# Nanobody substitutions against a Rhizobium DUF6894 protein

The target is a DUF6894 domain-containing protein from an unclassified Rhizobium.

Target sequence, possibly one domain of the protein: MPRYFFDLHRVDSELFDDEGTEFGKPDDAVIEAEVAILEFFVESFKMSKEFDLVGIRICDAAGVLVREVSSRDILANLISPEVISI

Starting nanobody, numbered sequentially rather than by an antibody scheme: QVQLQESGGGLVQAGGSLRVSCAASGRLLDLIVMAWFRQAPGKEREFLAAMSLGGNTVYGDSVRGRFTISRDYAKNSVDLQLDGLRPEDTAVYYCAAGIPKGSIDEAGAYDYWGQGTQVTVSS

Structure prediction before any mutation:
């Protein structure tokens, strides 16, 4: 099965995934990234911390970008765009 | 409590169209992916389409080009537009939701299911 790498883009840093996770299809990896963003948001809220995850980049084993998943796209239905803008 | 309620099924002539809707309620973490499956008598449940919270869509091979999944955020519903219907599309159409525990196109990946709506296509 293909292996995908999930690099976290935060406001002031990046955390690179050096382990990766196997998925049968790119769309399955996209769903994992969406789940991760939502879980990160919930954890930040519970800990009373600023939510600073901009998005997740999904790359294949060759380092080729497969998808970018933005936090704004995931959270648009939870929070008014005017409330979550800068 | 997650609740999924399908509607919009019925009887339609071959070549016709129908729109089925899934009204959803529950925690957002329980509704990240919403999917449509169908089951004809004597057959296994077949994946039709899914839509993630972020708007990513996936279609089953047998319905690509004929069925369209969409979301109505104001009504909190996920709809499936069924075009070019044929007698072999006759089935109970099911809405499913969850965080997939496997592939998005596998019924076993979903924790929550509606009761189904019957679609019958006559020749």
């Amino acid at each position: 099965m293909p292996r995908y790498f999930f690099d976290l883009h935060r406001v002031d840093s990046e955390l690179f995934d050096d382990e990766g996770t196997e998925f049968g299809k790119p769309d399955d990896a996209v769903i994992e990234a969406e789940v991760a963003i939502l879980e990160f948001f919930v954890e930040s809220f519970k800990m009373s911390k600023e939510f600073d995850l901009v998005g997740i980049r999904i790359c294949d084993a060759a380092g080729v970008l497969v998808r970018e998943v933005s936090s704004r796209d995931i959270l648009a239905n939870l929070i008014s765009p005017e409330v979550i803008s800068i | 409590q997650v609740q999924l309620q399908e509607s919009g099924g019925g009887l339609v002539q071959a070549g016709g169209s129908l729109r089925v809707s899934c009204a959803a309620s529950g925690r957002l973490l329980d509704l990240i992916v919403m999917a449509w499956f169908r089951q004809a008598p004597g057959k296994e449940r077949e994946f039709l389409a899914a839509m993630s919270l972020g708007g990513n869509t996936v279609y089953g091979d047998s319905v690509r080009g004929r069925f369209t999944i969409s979301r109505d955020y104001a009504k909190n519903s996920v709809d499936l537009q069924l075009d070019g219907l044929r007698p072999e599309d006759t089935a109970v159409y099911y809405c499913a939701a969850g965080i997939p525990k496997g592939s998005i196109d596998e019924a076993g990946a979903y924790d929550y299911w509606g009761q189904g709506t019957q679609v019958t296509v006559s020749s």

All structures and outcomes here are a structural model's predictions, plausible but untested by experiment.

## CDR2, CDR3 and the target's central contact helix

Problem: The first mutant changes binder Ile104 to Ala and Ala109 to Gly, both in CDR3. Ile104 rests against target Ile31 and hydrogen-bonds through its backbone to target Asp28, while Ala109 makes no lasting contact. How does the mutant compare with its parent, the starting nanobody?

Solution: It is expected to be a weaker binder, and the parent stays. The model cannot place it reliably. Alanine may be too short to cover target Ile31, and glycine may loosen the loop.

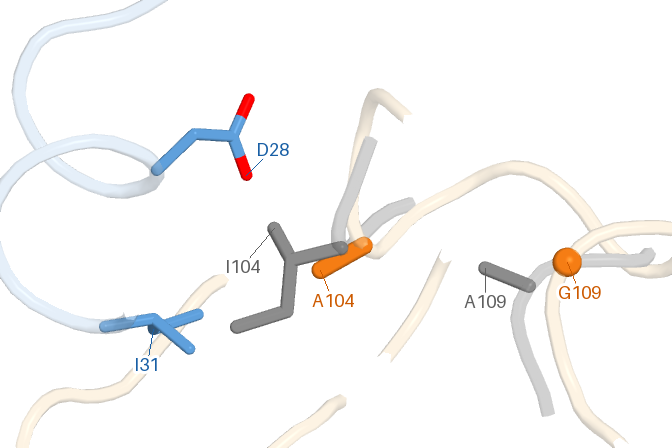
Binder Ile104 to Ala and Ala109 to Gly with target Asp28 and Ile31, showing old side chains in gray, new ones in orange and target residues in blue. In every panel, a dashed line is a polar contact in that particular model; the text goes by what most predictions agree on, which may be fewer bonds.

Problem: Binder Asn56, in CDR2, hydrogen-bonds to target Asp27 and touches target Val30. What happens when Asn56 to Ser accompanies the same Ile104 to Ala?

Solution: The modelled interaction gets weaker, so neither is kept. No dependable binding geometry emerges. The shared alanine is a suspect, though serine may also fall short of asparagine's partners.

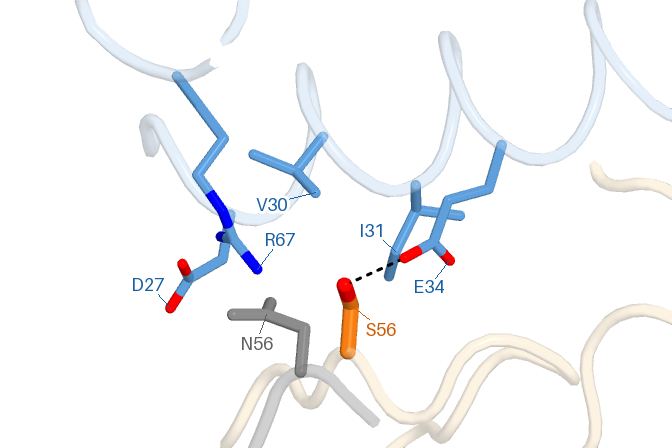
Binder Asn56 to Ser beside target Asp27, Val30 and Glu34.

Problem: Binder Leu53 makes a backbone hydrogen bond to target Glu34, and binder Ile99 lies against target Val35. What follows from Leu53 to Pro with Ile99 to Val?

Solution: The modelled interface deteriorates, and the parent remains. The mutant's position is uncertain. Proline has no backbone NH to offer a glutamate, a plausible cause, but the smaller valine could contribute.

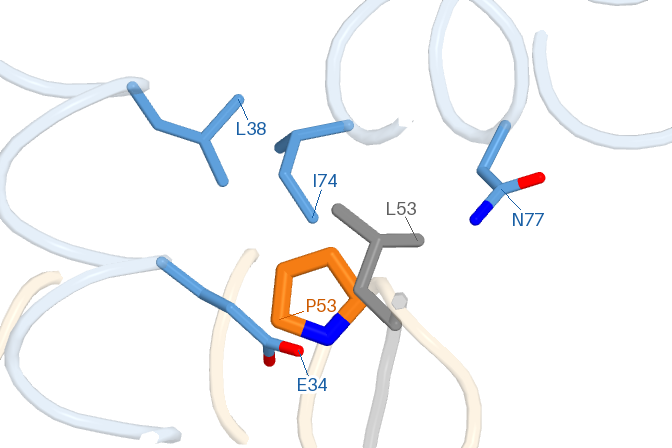
Binder Leu53 to Pro near target Glu34, Leu38, Ile74 and Asn77.

Problem: Binder Leu29, in CDR1, touches target Leu38, the backbone of binder Gly54 bonds to target Glu34, and binder Asn56 meets target Asp27 and Val30. How do Leu29 to Trp, Gly54 to Asn and Asn56 to Tyr fare together?

Solution: This mutant is expected to be a weaker binder and is dropped. It finds no convincing placement. Every substitution adds bulk, so crowding is possible at any of these sites.

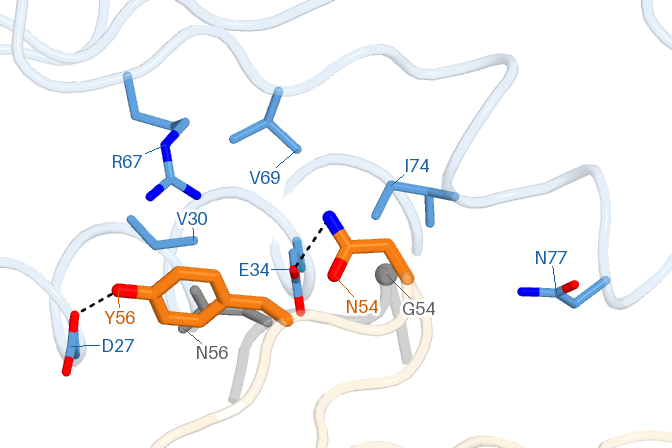
Binder Asn56 to Tyr and Gly54 to Asn with target Asp27, Val30, Glu34 and Asn77.

Problem: What if binder Gly54 to Asn, by target Glu34, is paired only with Asn56 to Leu, by target Asp27 and Val30?

Solution: Again the modelled interaction gets weaker, and the parent stands. With no trustworthy arrangement to inspect, one can only infer that the turn prefers glycine or misses the hydrogen bond from binder Asn56.

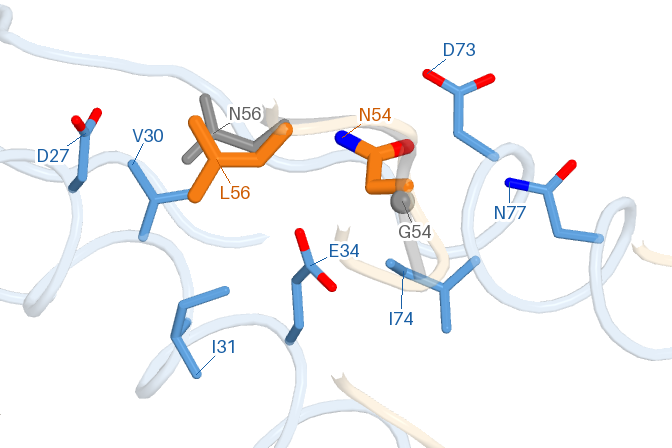
Binder Asn56 to Leu and Gly54 to Asn with target Asp27, Val30 and Glu34.

## The Leu38 patch and the target's tail

Problem: Binder Leu53 bonds through its backbone to target Glu34, and binder Ile104 engages target Asp28 and Ile31. What is the effect of Leu53 to Trp with Ile104 to Leu?

Solution: The modelled interface improves greatly, and this mutant becomes the parent. Trp53 keeps the bond to target Glu34, adds a backbone bond to target Asn77 and hydrogen-bonds to the backbone of target Ile74. It also nestles among target Leu38, Ile74, Asn77 and Leu78. Leu104 still covers target Ile31 but lacks the Asp28 bond.

Elsewhere, binder Ser25 meets Val83 in the target's tail, and binder Gly26 pairs backbone to backbone with target Val83 and Ser85. Burying a largely hydrophobic patch may help, but neither substitution can take the credit alone.

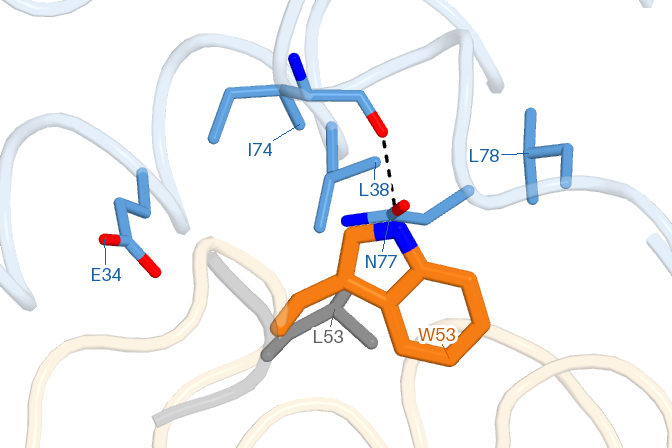
Binder Leu53 to Trp among target Glu34, Leu38, Ile74, Asn77 and Leu78.

Problem: Binder Trp53 now fills that patch, while binder Pro100 only grazes target Ile31. What do Trp53 to Tyr and Pro100 to Val do?

Solution: The modelled interaction gets much weaker, and both are discarded. The model settles on no clear complex. Tyrosine's hydroxyl may suit the patch poorly, or proline may be holding CDR3 in shape.

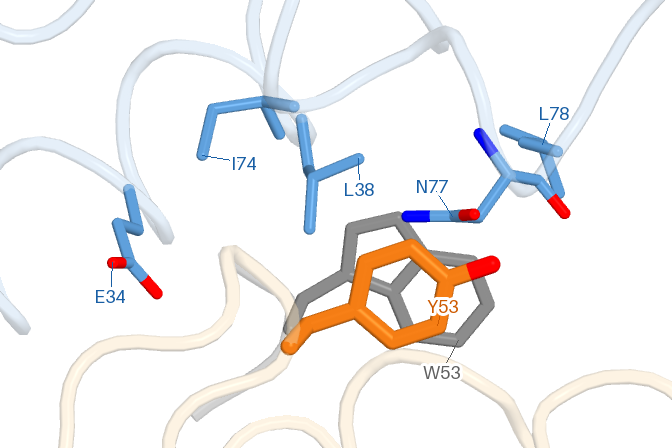
Binder Trp53 to Tyr with target Glu34, Leu38, Ile74, Asn77 and Leu78.

Problem: Binder Arg27 brushes target Ser85, and binder Ile32 sits against target Val35 and Leu38. How does a mutant with Arg27 to Lys and Ile32 to Asn compare?

Solution: It is expected to be a far weaker binder, so the parent stays. Its placement is unreliable. Since lysine preserves the charge, the likelier cause is a polar amide facing hydrophobic side chains.

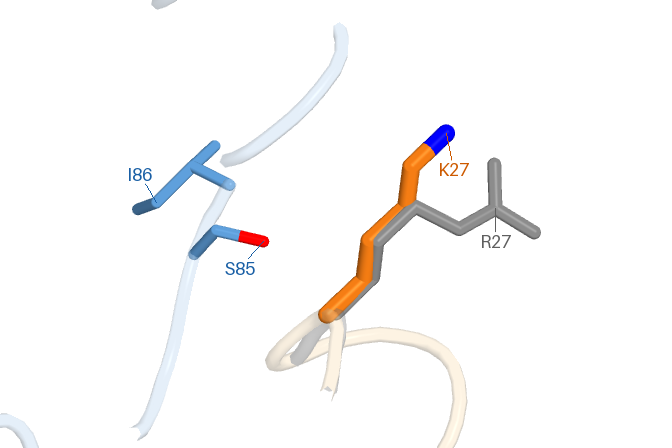
Binder Arg27 to Lys, overlaid on the parent's pose, near target Ser85 and Ile86.

Problem: Binder Leu31 leans on target Ile84, while binder Arg27 and Ser103 only skim target Ser85 and Asp28, respectively. What results from Arg27 to Tyr, Leu31 to Arg and Ser103 to Glu?

Solution: The modelled interface deteriorates sharply, and none is retained. The geometry is unresolved. Glutamate may repel target Asp28, and arginine may spoil a hydrophobic contact.

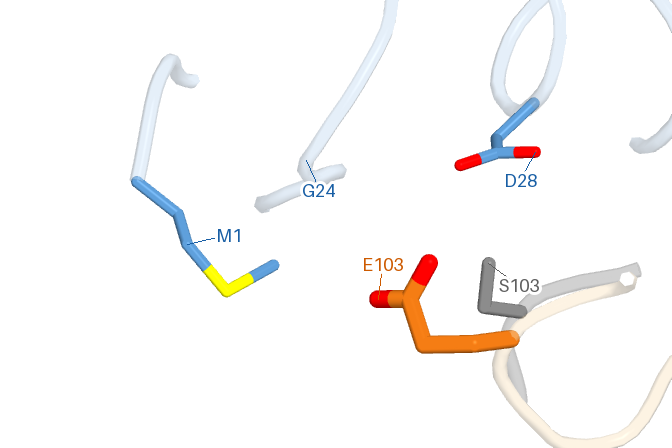
Binder Ser103 to Glu near target Met1, Gly24 and Asp28.

## The helix from Asp27 to Glu34 and its neighbours

Problem: Binder Val58 touches target Asp27, and binder Asp105 has only faint contact with target Lys25 in this parent. What comes of Val58 to Phe with Asp105 to Tyr?

Solution: The modelled interaction gets stronger, and both pass into the new parent. Phe58 reaches target Ile31 as well as Asp27. Tyr105 lies along target Lys25 and Asp27, hydrogen-bonding to the latter. Binder Asn56 gains a hydrogen bond to target Glu34 and leaves target Val30. The rings probably cover this end of the helix more fully, though their separate shares are unknown.

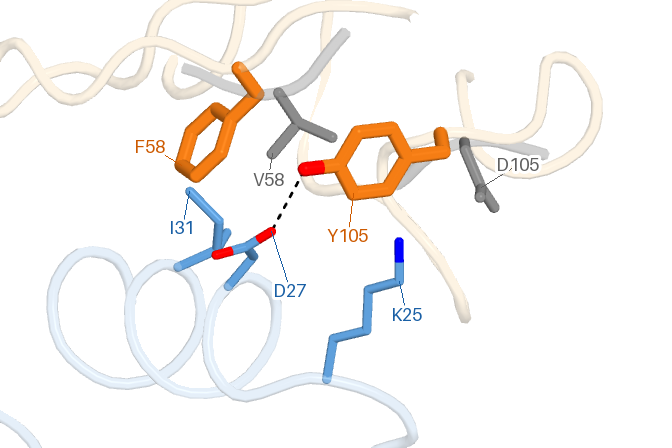
Binder Val58 to Phe and Asp105 to Tyr with target Lys25, Asp27 and Ile31.

Problem: Binder Ser52 hydrogen-bonds to target Glu34, and binder Gly102 just reaches target Asp28. How do Ser52 to Lys and Gly102 to Asn fare?

Solution: The mutant is expected to be a much weaker binder and is set aside. The model cannot position it with confidence. Although lysine complements glutamate in charge, it may not fit serine's space, and CDR3 may need its glycine.

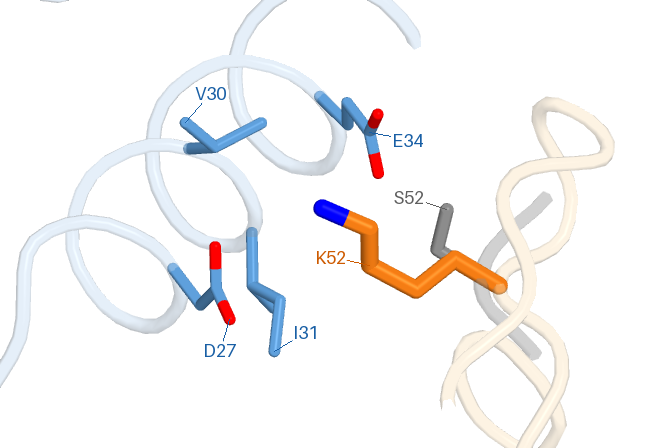
Binder Ser52 to Lys beside target Asp27, Val30, Ile31 and Glu34.

Problem: Binder Trp53 occupies the patch around target Leu38 and Ile74, and binder Phe58 covers target Asp27 and Ile31. What about Trp53 to Arg with Phe58 to Leu?

Solution: The modelled interface deteriorates badly, leaving the parent in place. No credible complex is predicted. A charge in the hydrophobic patch and reduced coverage of target Ile31 are both possible costs.

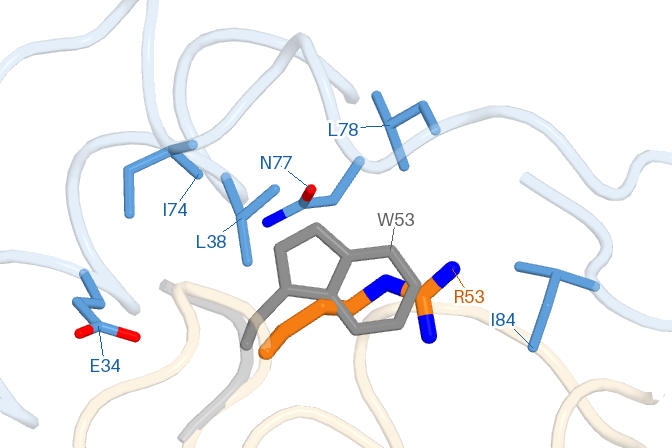
Binder Trp53 to Arg, overlaid on the parent's pose, with target Glu34, Leu38, Ile74 and Leu78.

Problem: Binder Asp30 has no persistent target contact, whereas Trp53 touches target Glu34, Leu38, Ile74, Asn77 and Leu78. What is the effect of Asp30 to Asn with Trp53 to Leu?

Solution: The modelled interaction is essentially unchanged, and the parent is retained. Leu53 keeps the backbone bonds to target Glu34 and Asn77 and still touches target Ile74. Binder Ser25 and Gly26 release the target's tail. Unless Asn30 compensates, the large ring and these tail contacts appear dispensable here.

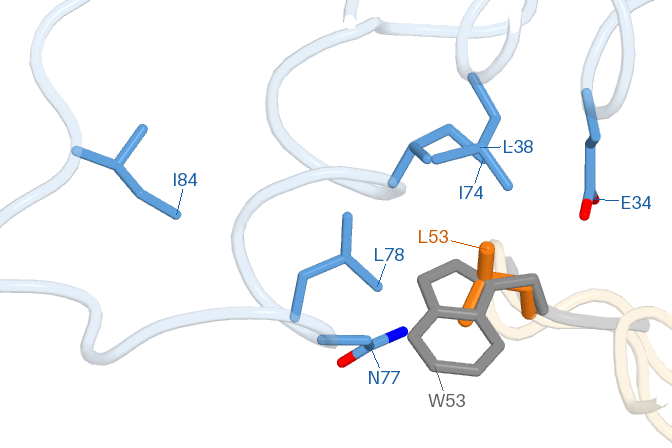
Binder Trp53 to Leu with target Glu34, Leu38, Ile74 and Asn77.

Problem: Binder Ser52 still bonds to target Glu34, with binder Gly102 at the edge of target Asp28. What do Ser52 to His and Gly102 to Lys bring?

Solution: The modelled interaction gets far weaker, so neither carries forward. The binding mode is uncertain. As with the earlier pair at these positions, one or both sites may have room only for a small residue.

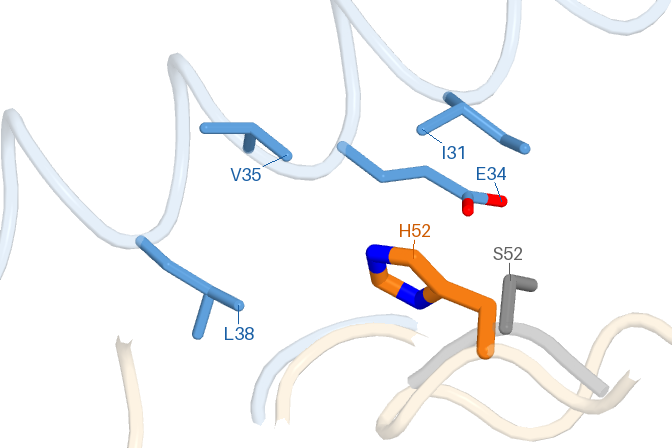
Binder Ser52 to His beside target Ile31, Glu34, Val35 and Leu38.

## The CDR1 and Phe58 flanks of the binder

Problem: Binder Leu28 touches target Leu38, Leu78 and Ile84 and shares a backbone bond with target Ser85. Binder Gly54 bonds to target Glu34, and binder Phe58 covers target Asp27 and Ile31. How do Leu28 to Phe, Gly54 to Ser and Phe58 to Ala compare?

Solution: This mutant is expected to be a far weaker binder and is not kept. The nanobody shifts, and its Ser25 and Gly26 lose the tail. Phe28 meets target Leu38, Leu78 and Val83, Ser54 adds a side-chain bond to target Glu34, and Ala58 hardly reaches target Asp27. Losing the ring at 58 may outweigh the added bond, although either larger residue could cause the shift.

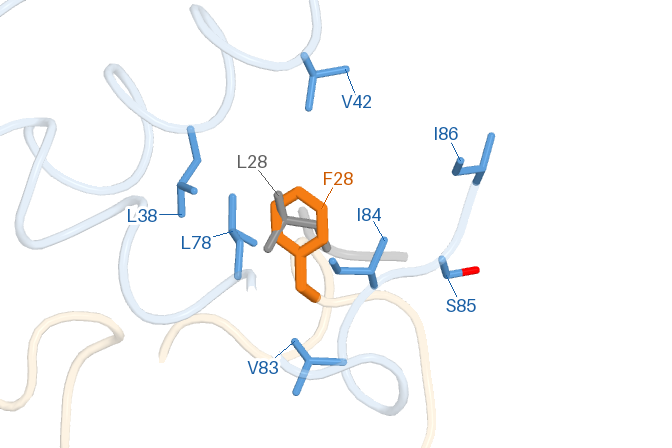
Binder Leu28 to Phe among target Leu38, Leu78, Val83, Ile84 and Ser85.

Problem: Binder Phe58 covers target Asp27 and Ile31, while binder Tyr105 touches target Lys25 and hydrogen-bonds to target Asp27. What follows from Phe58 to Arg and Tyr105 to Phe?

Solution: The modelled interface deteriorates greatly, and the parent stands. The mutant has no well-defined placement. Arginine may cover target Ile31 poorly, and phenylalanine lacks the hydroxyl that probably bonds to target Asp27.

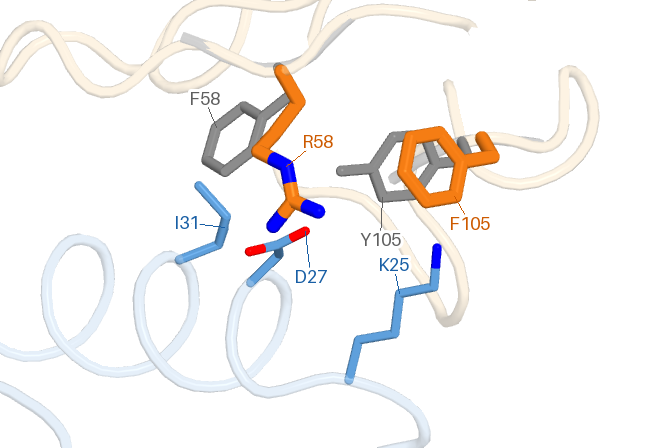
Binder Phe58 to Arg and Tyr105 to Phe, overlaid on the parent's pose, with target Lys25, Asp27 and Ile31.

Problem: Binder Leu28 contacts target Leu38, Leu78 and the tail, binder Trp53 fills the adjoining patch, and binder Asp111 has no stable target partner. What happens with Leu28 to Thr, Trp53 to Leu and Asp111 to Ala?

Solution: The mutant is expected to be a stronger binder and becomes the parent. Thr28 touches only target Leu78. Leu53 keeps backbone bonds to target Glu34 and Asn77 and rests against target Ile74 and Asn77. Binder Ser103 gains a hydrogen bond to target Asp28, while binder Ser25 and Gly26 leave the tail. These contacts do not readily explain the gain. Removing a negative charge might help against an acidic target.

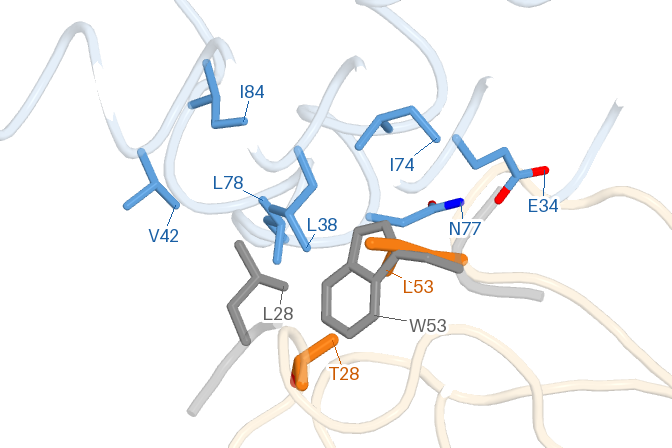
Binder Trp53 to Leu and Leu28 to Thr with target Glu34, Leu38, Ile74, Asn77 and Leu78.

Problem: Binder Ile32 sits against target Val35 and Leu38, and binder Phe58 against target Asp27 and Ile31. What do Ile32 to Leu and Phe58 to Ile do?

Solution: The modelled interaction gets much weaker, and the parent stays. Both new residues keep the same partners, and binder Tyr105 also reaches target Asp28, so the contacts leave the loss unexplained. Side-chain shape may matter at either site.

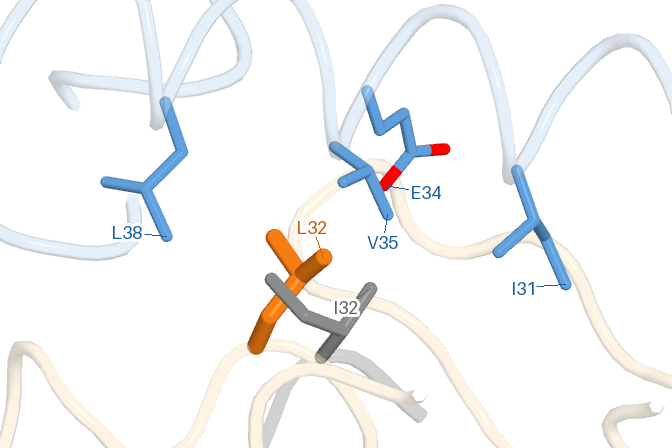
Binder Ile32 to Leu with target Ile31, Glu34, Val35 and Leu38.

## The whole interface

The best design carries Leu28 to Thr, Val58 to Phe, Ile104 to Leu, Asp105 to Tyr and Asp111 to Ala, with position 53 back at leucine. It is expected to be a far stronger binder than the starting nanobody, and its interface is predicted with confidence.

Final sequence: QVQLQESGGGLVQAGGSLRVSCAASGRTLDLIVMAWFRQAPGKEREFLAAMSLGGNTFYGDSVRGRFTISRDYAKNSVDLQLDGLRPEDTAVYYCAAGIPKGSLYEAGAYAYWGQGTQVTVSS

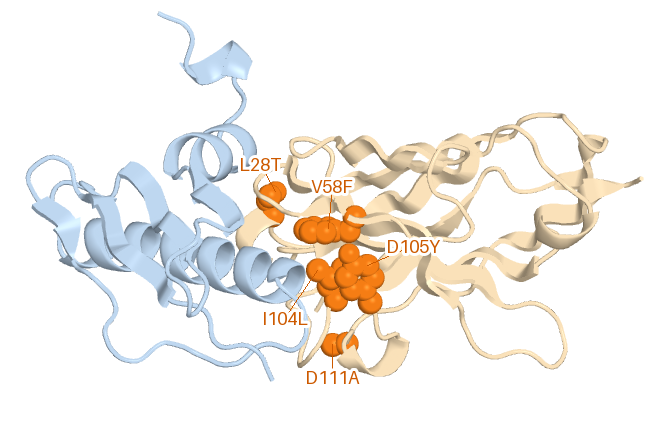
The final complex, with the target in pale blue, the binder in pale orange and side chains that differ from the start as orange spheres.

The predictions favor hydrophobic cover along target Ile31, Val35 and Leu38, supplied by binder Leu29, Ile32, Val33, Phe58 and Leu104. They also favor a compact CDR2 turn around target Glu34, which receives hydrogen bonds from binder Ser52 and Asn56 and the backbones of Leu53 and Gly54. Either leucine or tryptophan suits position 53, beside target Ile74 and Asn77.

Near target Lys25 and Asp27, the favored binder pair is aromatic, Phe58 with Tyr105, while binder Ser103 and the Leu104 backbone bond to target Asp28. Contact with the target's tail appears optional.

The predictions disfavor mutants that enlarge binder positions 52, 54 or 102, shrink 104 to alanine, replace Ile32 or Phe58, or put proline, tyrosine or arginine at 53. Each of these substitutions comes with others, so the warnings are firmer for the combinations than for any single residue.